Designing a minibinder against the cyanobacterial S23 ribosomal protein

A single tryptophan marks one edge of the binding site on the S23 ribosomal protein from Cyanophyceae. The rest of this mostly helical surface mixes leucines, valines and alanines with glutamates and arginines. The binder was a 93-residue miniprotein that met the site with its first and third helices. Every structure and effect described here came from computational prediction, and none was measured.

Target sequence: MSQFLTRKQRYIIDQLPIRLGGIAANLARVNSFGKNPKNSKLVASLLRESAWFIEWSAPDTSLEFALELVEIQRQIVRWLADWSRIWNDELEREIVLAKSQNWSESLLIRSGLLEP

Starting binder sequence: DSDFEEESAQFGPLDKLLEEFERLMAANGGSGGDSDEEELERAKEELKEYAKITDVDIDEVETLAEAIKAAEKVIRKLLKKYLIIMRKLRRKV

In silico complex, binder last:
């Protein structure tokens, strides 16, 4: 089978609602796993993967939605550029978790996965 | 960190262009009768420099519907450039 597909190639095989659901799932996991301060590397990797998924999905969404996704990506990259400080500050860490959860919920609603 | 803000600032006009796109969509929805020609001219003036950067032809745009399509094309091309910049920034992180 397709054992040699890149991560991008595997991701874009899925239809857009499923792709957006993958972003939402990663962002929900940021909130849940991030409650344990020892999960810094895992949380960073979830954020990094979310930023990749946004790049690979945003062009296929409406203009308004694409710009919202890019703003999420921009914030993620800003956090990752200063990750040690962000993660080691309880207030900043709580902001990462709360925003990620809010984005996850918004993306699920907008994805169409919850619609019949 | 300062590199991120400098690269991000390149695309600050994207918000302005989205506002113009939304204004055009509202005008095309019939809310702006006699102002359609004024909206079209303003839209073409706002799009002018970005249309050149993205190689989108706006000289033949004569209706609000055509202006909407041109604005969308310009915004999507700028979005693509922005995503490339963000990819480069992620590789530095």
């Amino acid at each position: 089978m397709s054992q040699f597909l890149t991560r991008k190639q595997r991701y874009i095989i899925d239809q857009l609602p499923i792709r957006l659901g993958g972003i939402a799932a990663n962002l929900a996991r940021v909130n849940s796993f991030g409650k344990n301060p020892k999960n810094s590397k895992l949380v960073a990797s979830l954020l990094r993967e979310s930023a990749w998924f946004i790049e690979w999905s945003a062009p296929d969404t409406s203009l308004e939605f694409a710009l919202e996704l890019v703003e999420i990506q921009r914030q993620i990259v800003r956090w990752l550029a200063d990750w040690s400080r962000i993660w080691n500050d309880e207030l900043e860490r709580e902001i990462v978790l709360a925003k990620s959860q809010n984005w996850s919920e918004s993306l699920l609603i907008r994805s169409g996965l919850l619609e019949p | 960190d300062s590199d991120f803000e400098e690269e991000s600032a390149q695309f600050g006009p994207l918000d302005k262009l989205l506002e113009e796109f939304e204004r055009l969509m509202a005008a095309n929805g019939g809310s702006g009768g006699d102002s359609d020609e004024e909206e079209l001219e303003r839209a073409k003036e706002e799009l002018k420099e970005y249309a050149k950067i993205t190689d989108v032809d706006i000289d033949e745009v004569e209706t609000l519907a055509e202006a909407i399509k041109a604005a969308e094309k310009v915004i999507r091309k700028l979005l693509k450039k922005y995503l490339i910049i963000m990819r480069k920034l992620r590789r530095k992180v």

Each design made one or more replacements in the current lead, meaning the best binder up to that point, and was compared with it. Replacements were carried forward only when a design became the new lead.

The first design was p.Phe21Ile, in helix 1, where the phenylalanine had rested against target Leu63. Relative to the starting binder, it was predicted to be detrimental to binding. Ile21 only grazed Leu63, and binder Ser8 lost its hydrogen bond to target Arg74. The shorter side chain probably lacked the reach of a ring.

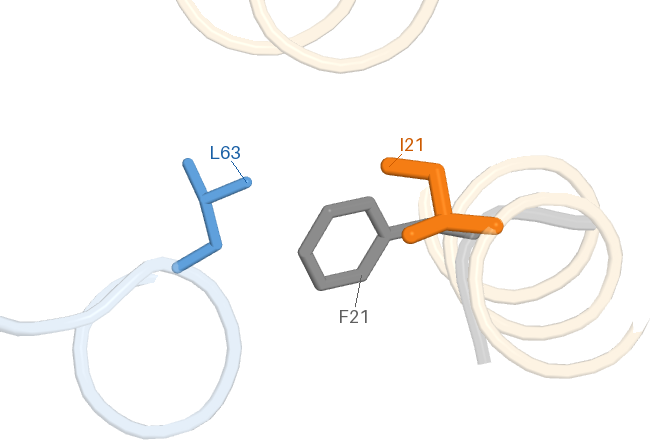
The p.Phe21Ile replacement beside target Leu63, with the old side chain in gray, the new one in orange and target residues in blue. These views use one predicted model apiece and draw its polar contacts as dashes; some don't hold up in repeat predictions, and the text doesn't count them.

Next came p.Arg87Tyr in helix 3. The arginine had lain against target Trp52 and formed a salt bridge with target Glu55. The computed result was a far poorer binder than the current lead, with no dependable placement on the target. Tyrosine has no positive charge to offer a glutamate or an indole ring, which may explain the loss.

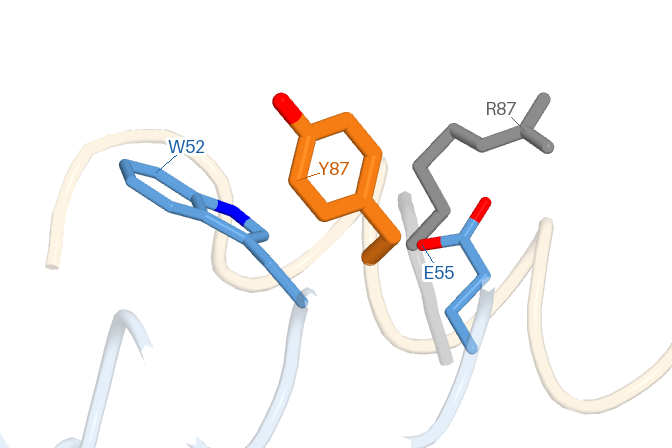
The p.Arg87Tyr replacement with target Trp52 and Glu55.

The p.Val93Leu design altered the binder's terminal residue, which had touched target Leu80 and Ala81. With leucine included, the binder was expected to outbind the current lead, and it took over that role. Leu93 kept both partners, while binder Tyr82 gained a hydrogen bond to the backbone of target Val70. The longer side chain may have fitted this nonpolar patch more snugly.

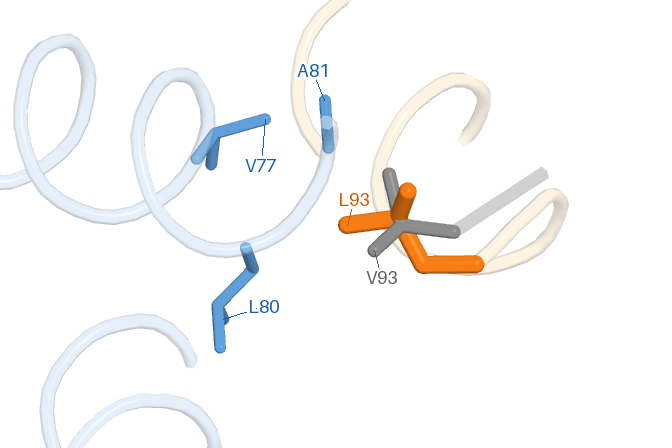
The p.Val93Leu replacement with target Val77, Leu80 and Ala81.

In p.Leu79Ile + p.Leu83Lys + p.Leu93Ile, three leucines changed. Leu79 had contacted target Val70, Leu83 target Glu55 and Pro59, and Leu93 target Leu80 and Ala81. As modeled, the combination appeared to impair binding severely, and no reliable complex emerged. A new charge at position 83 or the altered branching of the isoleucines could have been responsible, but their effects could not be separated.

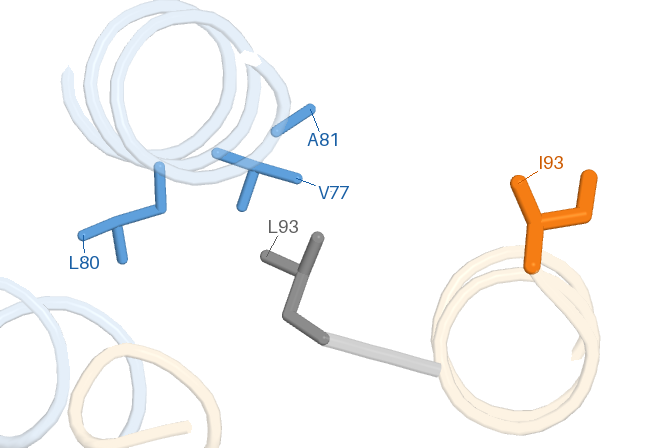
The p.Leu93Ile replacement, with the variant laid onto the earlier design's pose, near target Val77, Leu80 and Ala81.

The p.Arg76Phe design replaced a helix 3 arginine that had hydrogen-bonded to the backbone of target Pro59 and Thr61 and leaned on target Leu63. It weakened predicted binding greatly and left the binder's position uncertain. Phenylalanine cannot donate side-chain hydrogen bonds, so an anchor on the target's loop region was probably lost.

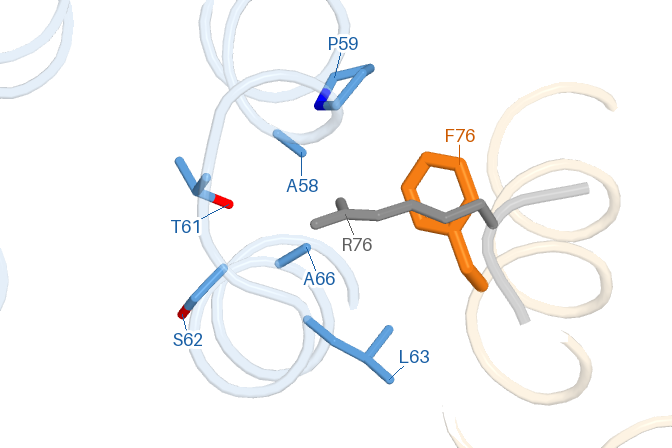
The p.Arg76Phe replacement among target residues including Pro59, Thr61 and Leu63.

The following design was p.Leu14Met, at a helix 1 position in contact with target Leu67. Predicted affinity for the target was maintained, and the lead stayed as it was. Met14 met the same leucine, suggesting that either of these similarly sized nonpolar side chains could serve.

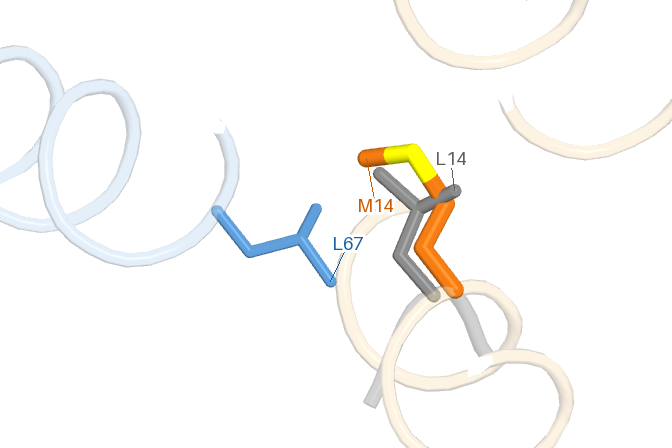
The p.Leu14Met replacement next to target Leu67.

Before p.Ala9Val + p.Leu79Phe + p.Met86Ile, Ala9 had only brushed target Arg74, Leu79 had touched target Val70, and Met86 had lain along target Gln73 and Val77. Relative to the current lead, the set was predicted to be highly detrimental to binding. No trustworthy arrangement of the two chains was found. Extra bulk or branching may have crowded the interface, though no single replacement could be blamed.

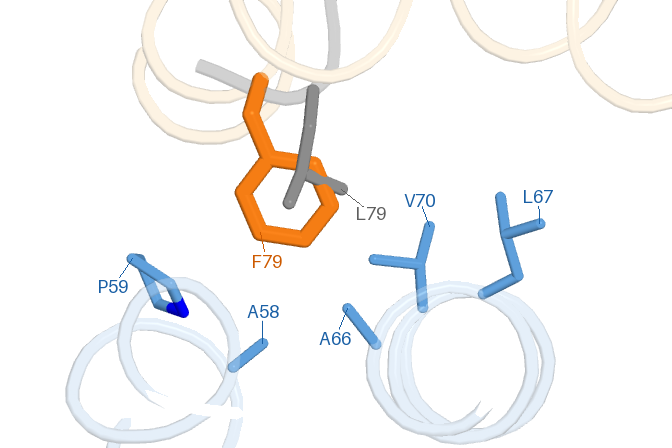
The p.Leu79Phe replacement among target residues including Ala66, Leu67 and Val70.

The p.Phe11Tyr design added a hydroxyl to a helix 1 ring that had made no consistent contact with the target. It was predicted to be a far better binder and became the current lead. Tyr11 settled against target Val70, Glu71 and Arg74 and hydrogen-bonded to Glu71. Nearby contacts shifted too: binder Phe4 left target Arg74 and reached Ala81, binder Glu7 gained a salt bridge to Arg74, and binder Glu5 lost one to target Arg78. The hydroxyl plausibly held the ring in place on this partly charged surface.

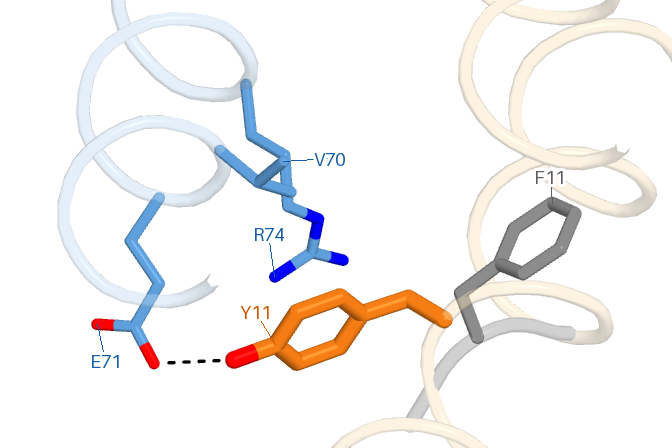
The p.Phe11Tyr replacement with target Val70, Glu71 and Arg74.

In p.Ile75Val, a helix 3 residue touching target Leu63 lost one methylene group. With this replacement included, the binder was expected to underperform the current lead by a wide margin. Val75 still reached Leu63, but the distant binder Glu7 lost its salt bridges to target Arg74 and Arg78. A small cavity may have shifted the helices, although the local contacts did not explain so large an effect.

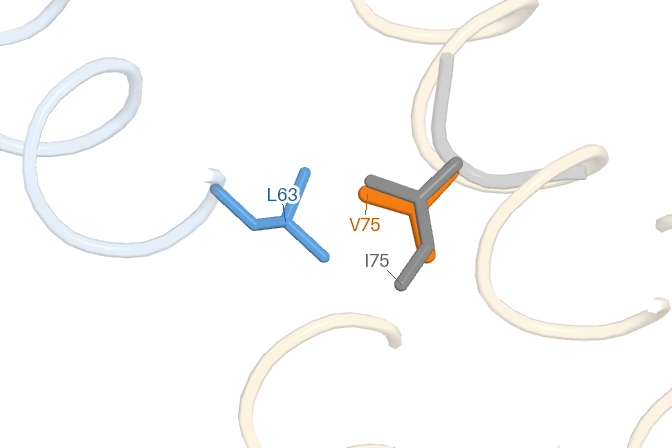
The p.Ile75Val replacement beside target Leu63.

The next design was p.Asp15Met + p.Arg76Phe + p.Leu93Phe. Asp15 had sat near the like-charged target Glu71, Arg76 had held the backbone of target Pro59 and Thr61 while touching Leu63, and Leu93 had covered target Leu80 and Ala81. In the model, the trio appeared to impair binding greatly. Met15 reached target Leu67, and Phe93 added target Val77 and a backbone hydrogen bond to target Arg48, but Phe76 retained only Leu63. Since p.Arg76Phe had been very damaging alone, its missing hydrogen bonds were the likeliest cause.

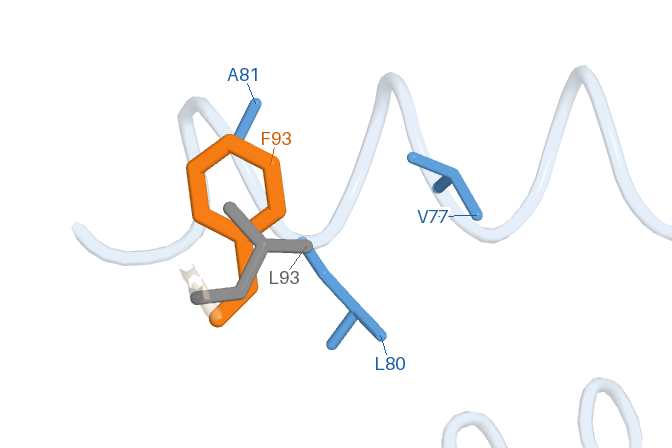
The p.Leu93Phe replacement with target Val77, Leu80 and Ala81.

For p.Leu14Val + p.Leu83Arg + p.Arg91Gly, the original contacts were Leu14 with target Leu67, Leu83 with target Glu55 and Pro59, and a glancing one between Arg91 and target Trp52. The combination sharply reduced predicted binding, and the binder could not be placed with confidence. A shorter side chain at 14, a charge at 83 and a helix-loosening glycine at 91 were all possible causes.

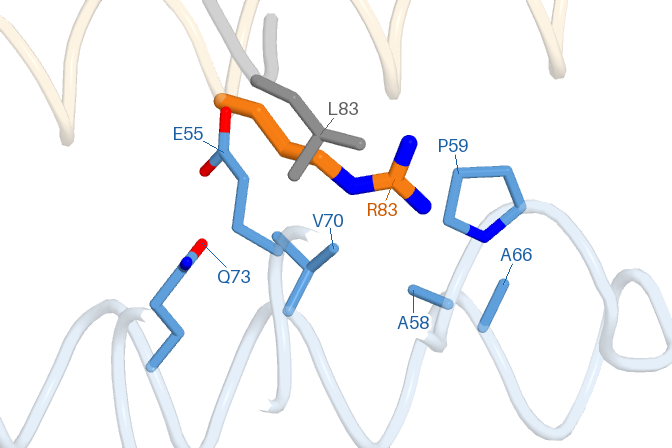
The p.Leu83Arg replacement among target residues including Glu55, Pro59 and Val70.

Then p.Leu83Arg was tried alone, again replacing the leucine that touched target Glu55 and Pro59. Predicted affinity worsened greatly, with no well-defined complex. This replacement was therefore enough to account for the preceding result. Although Glu55 was close, the surroundings were probably too nonpolar for a charged group, a reading that also fitted the earlier design containing Lys83.

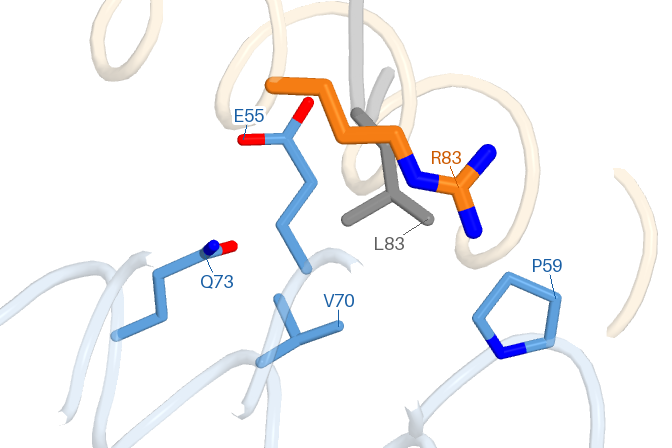
The p.Leu83Arg replacement with target Glu55, Pro59, Val70 and Gln73.

The p.Tyr11Phe + p.Leu14Met + p.Phe21Tyr design changed three helix 1 residues. Tyr11 had contacted target Val70, Glu71 and Arg74, with a hydrogen bond to Glu71, while Leu14 had touched target Leu67 and Phe21 target Leu63. Relative to the current lead, the set was predicted to be detrimental to binding. Met14 and Tyr21 kept those partners. Phe11 touched target Leu67, Val70 and Glu71 but had no hydrogen bond, and binder Glu7 lost its bridge to target Arg74. Given the earlier results at positions 11 and 14, the missing hydroxyl was the main suspect.

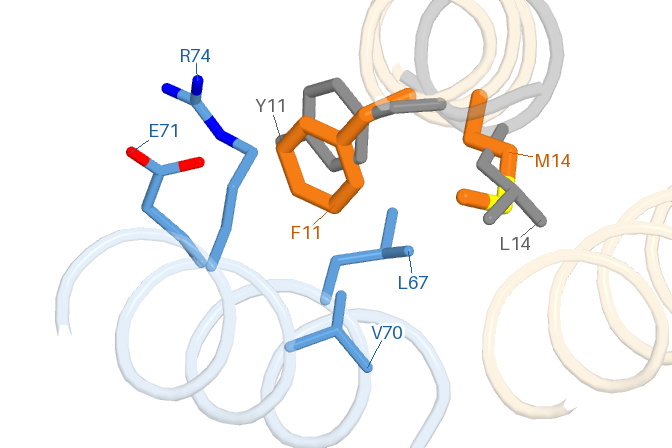
The p.Tyr11Phe and p.Leu14Met replacements with target Leu67, Val70, Glu71 and Arg74.

Ahead of p.Asp15Lys + p.Phe21Tyr + p.Leu83Phe, Asp15 had faced the negative charge of target Glu71, Phe21 had touched target Leu63, and Leu83 had met target Glu55 and Pro59. The design was predicted to be a better binder and became the current lead. Lys15 formed a salt bridge with Glu71 and lay against target Leu67, which binder Leu14 no longer touched. Tyr21 stayed on Leu63, and Phe83 kept the leucine's partners while adding target Ala58, Val70 and Gln73. Turning repulsion into attraction and filling more space could both have helped, but neither was tested alone.

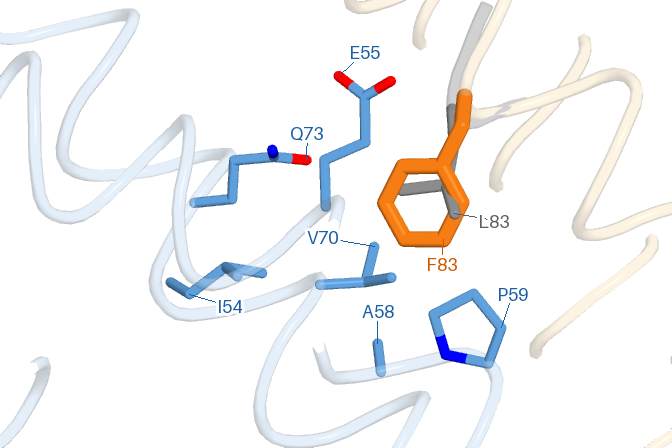
The p.Leu83Phe replacement among target residues including Glu55, Ala58, Pro59, Val70 and Gln73.

The p.Arg90Met design replaced a helix 3 arginine that had contacted target Ala51, Trp52 and Val77 and formed a salt bridge with target Glu55. With methionine included, the binder was expected to track the current lead closely, so the replacement was not kept. Met90 lost the salt bridge but touched all four residues, plus target Gln73. Binder Arg91 also reached Trp52, and binder Leu93 gained a backbone hydrogen bond to target Arg48. These gains may have offset the lost charge.

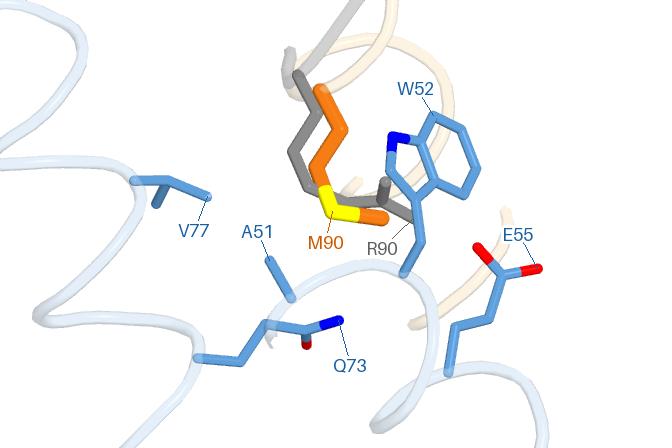
The p.Arg90Met replacement with target Ala51, Trp52, Glu55, Gln73 and Val77.

In p.Leu18Phe, the original helix 1 leucine had rested on target Leu63, Glu64 and Leu67. As modeled, the replacement appeared to leave binding essentially unaffected, and the lead did not change. Phe18 had the same three partners, while binder Tyr11 lost touch with Leu67 and binder Glu22 came near the like-charged Glu64. There seemed to be room for a ring but little to gain from one.

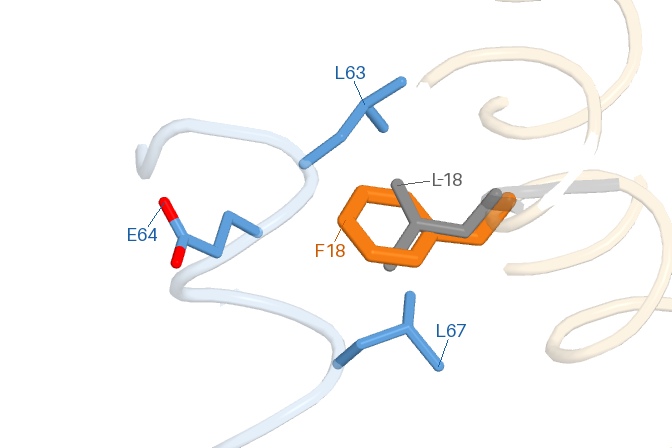
The p.Leu18Phe replacement with target Leu63, Glu64 and Leu67.

The best design overall carried p.Phe11Tyr + p.Asp15Lys + p.Phe21Tyr + p.Leu83Phe + p.Val93Leu. It was predicted to bind far better than the starting binder, with a confidently modeled interface.

Final binder sequence: DSDFEEESAQYGPLKKLLEEYERLMAANGGSGGDSDEEELERAKEELKEYAKITDVDIDEVETLAEAIKAAEKVIRKLLKKYFIIMRKLRRKL

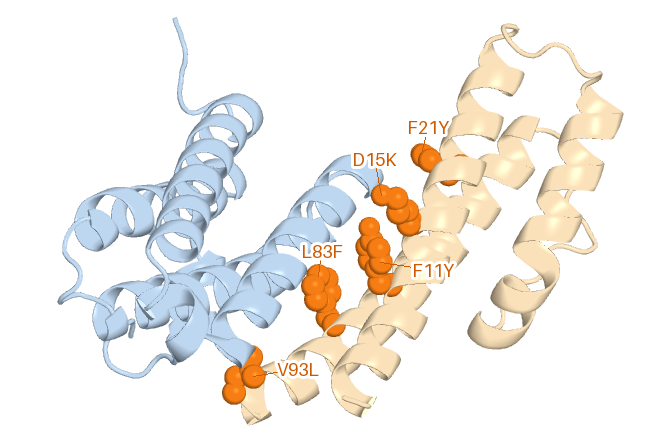
The whole final complex, with the target in pale blue, the binder in pale orange and the side chains that differ from the start as orange spheres.

The predictions favored a binder that covered the target's nonpolar surface and matched the polar groups along its edges. In binder helix 3, they favored Arg76 for the backbone of target Pro59 and Thr61, Arg87 for target Trp52 and Glu55, and isoleucine over valine at 75. Position 83 suited a large nonpolar side chain, with phenylalanine in the best design, and terminal position 93 preferred leucine to valine. In helix 1, they favored Tyr11 hydrogen-bonded to target Glu71 and an aromatic ring at 21 against target Leu63. Lys15 beside Glu71 belonged to a favorable combination, and binder Glu7 paired with target Arg74 and Arg78. Methionine was tolerated at 14 or 90, as was phenylalanine at 18. The predictions argued against a positive charge at 83, against the aromatic replacements tried at 76 and 87, and against shortening the side chains at 21 and 75.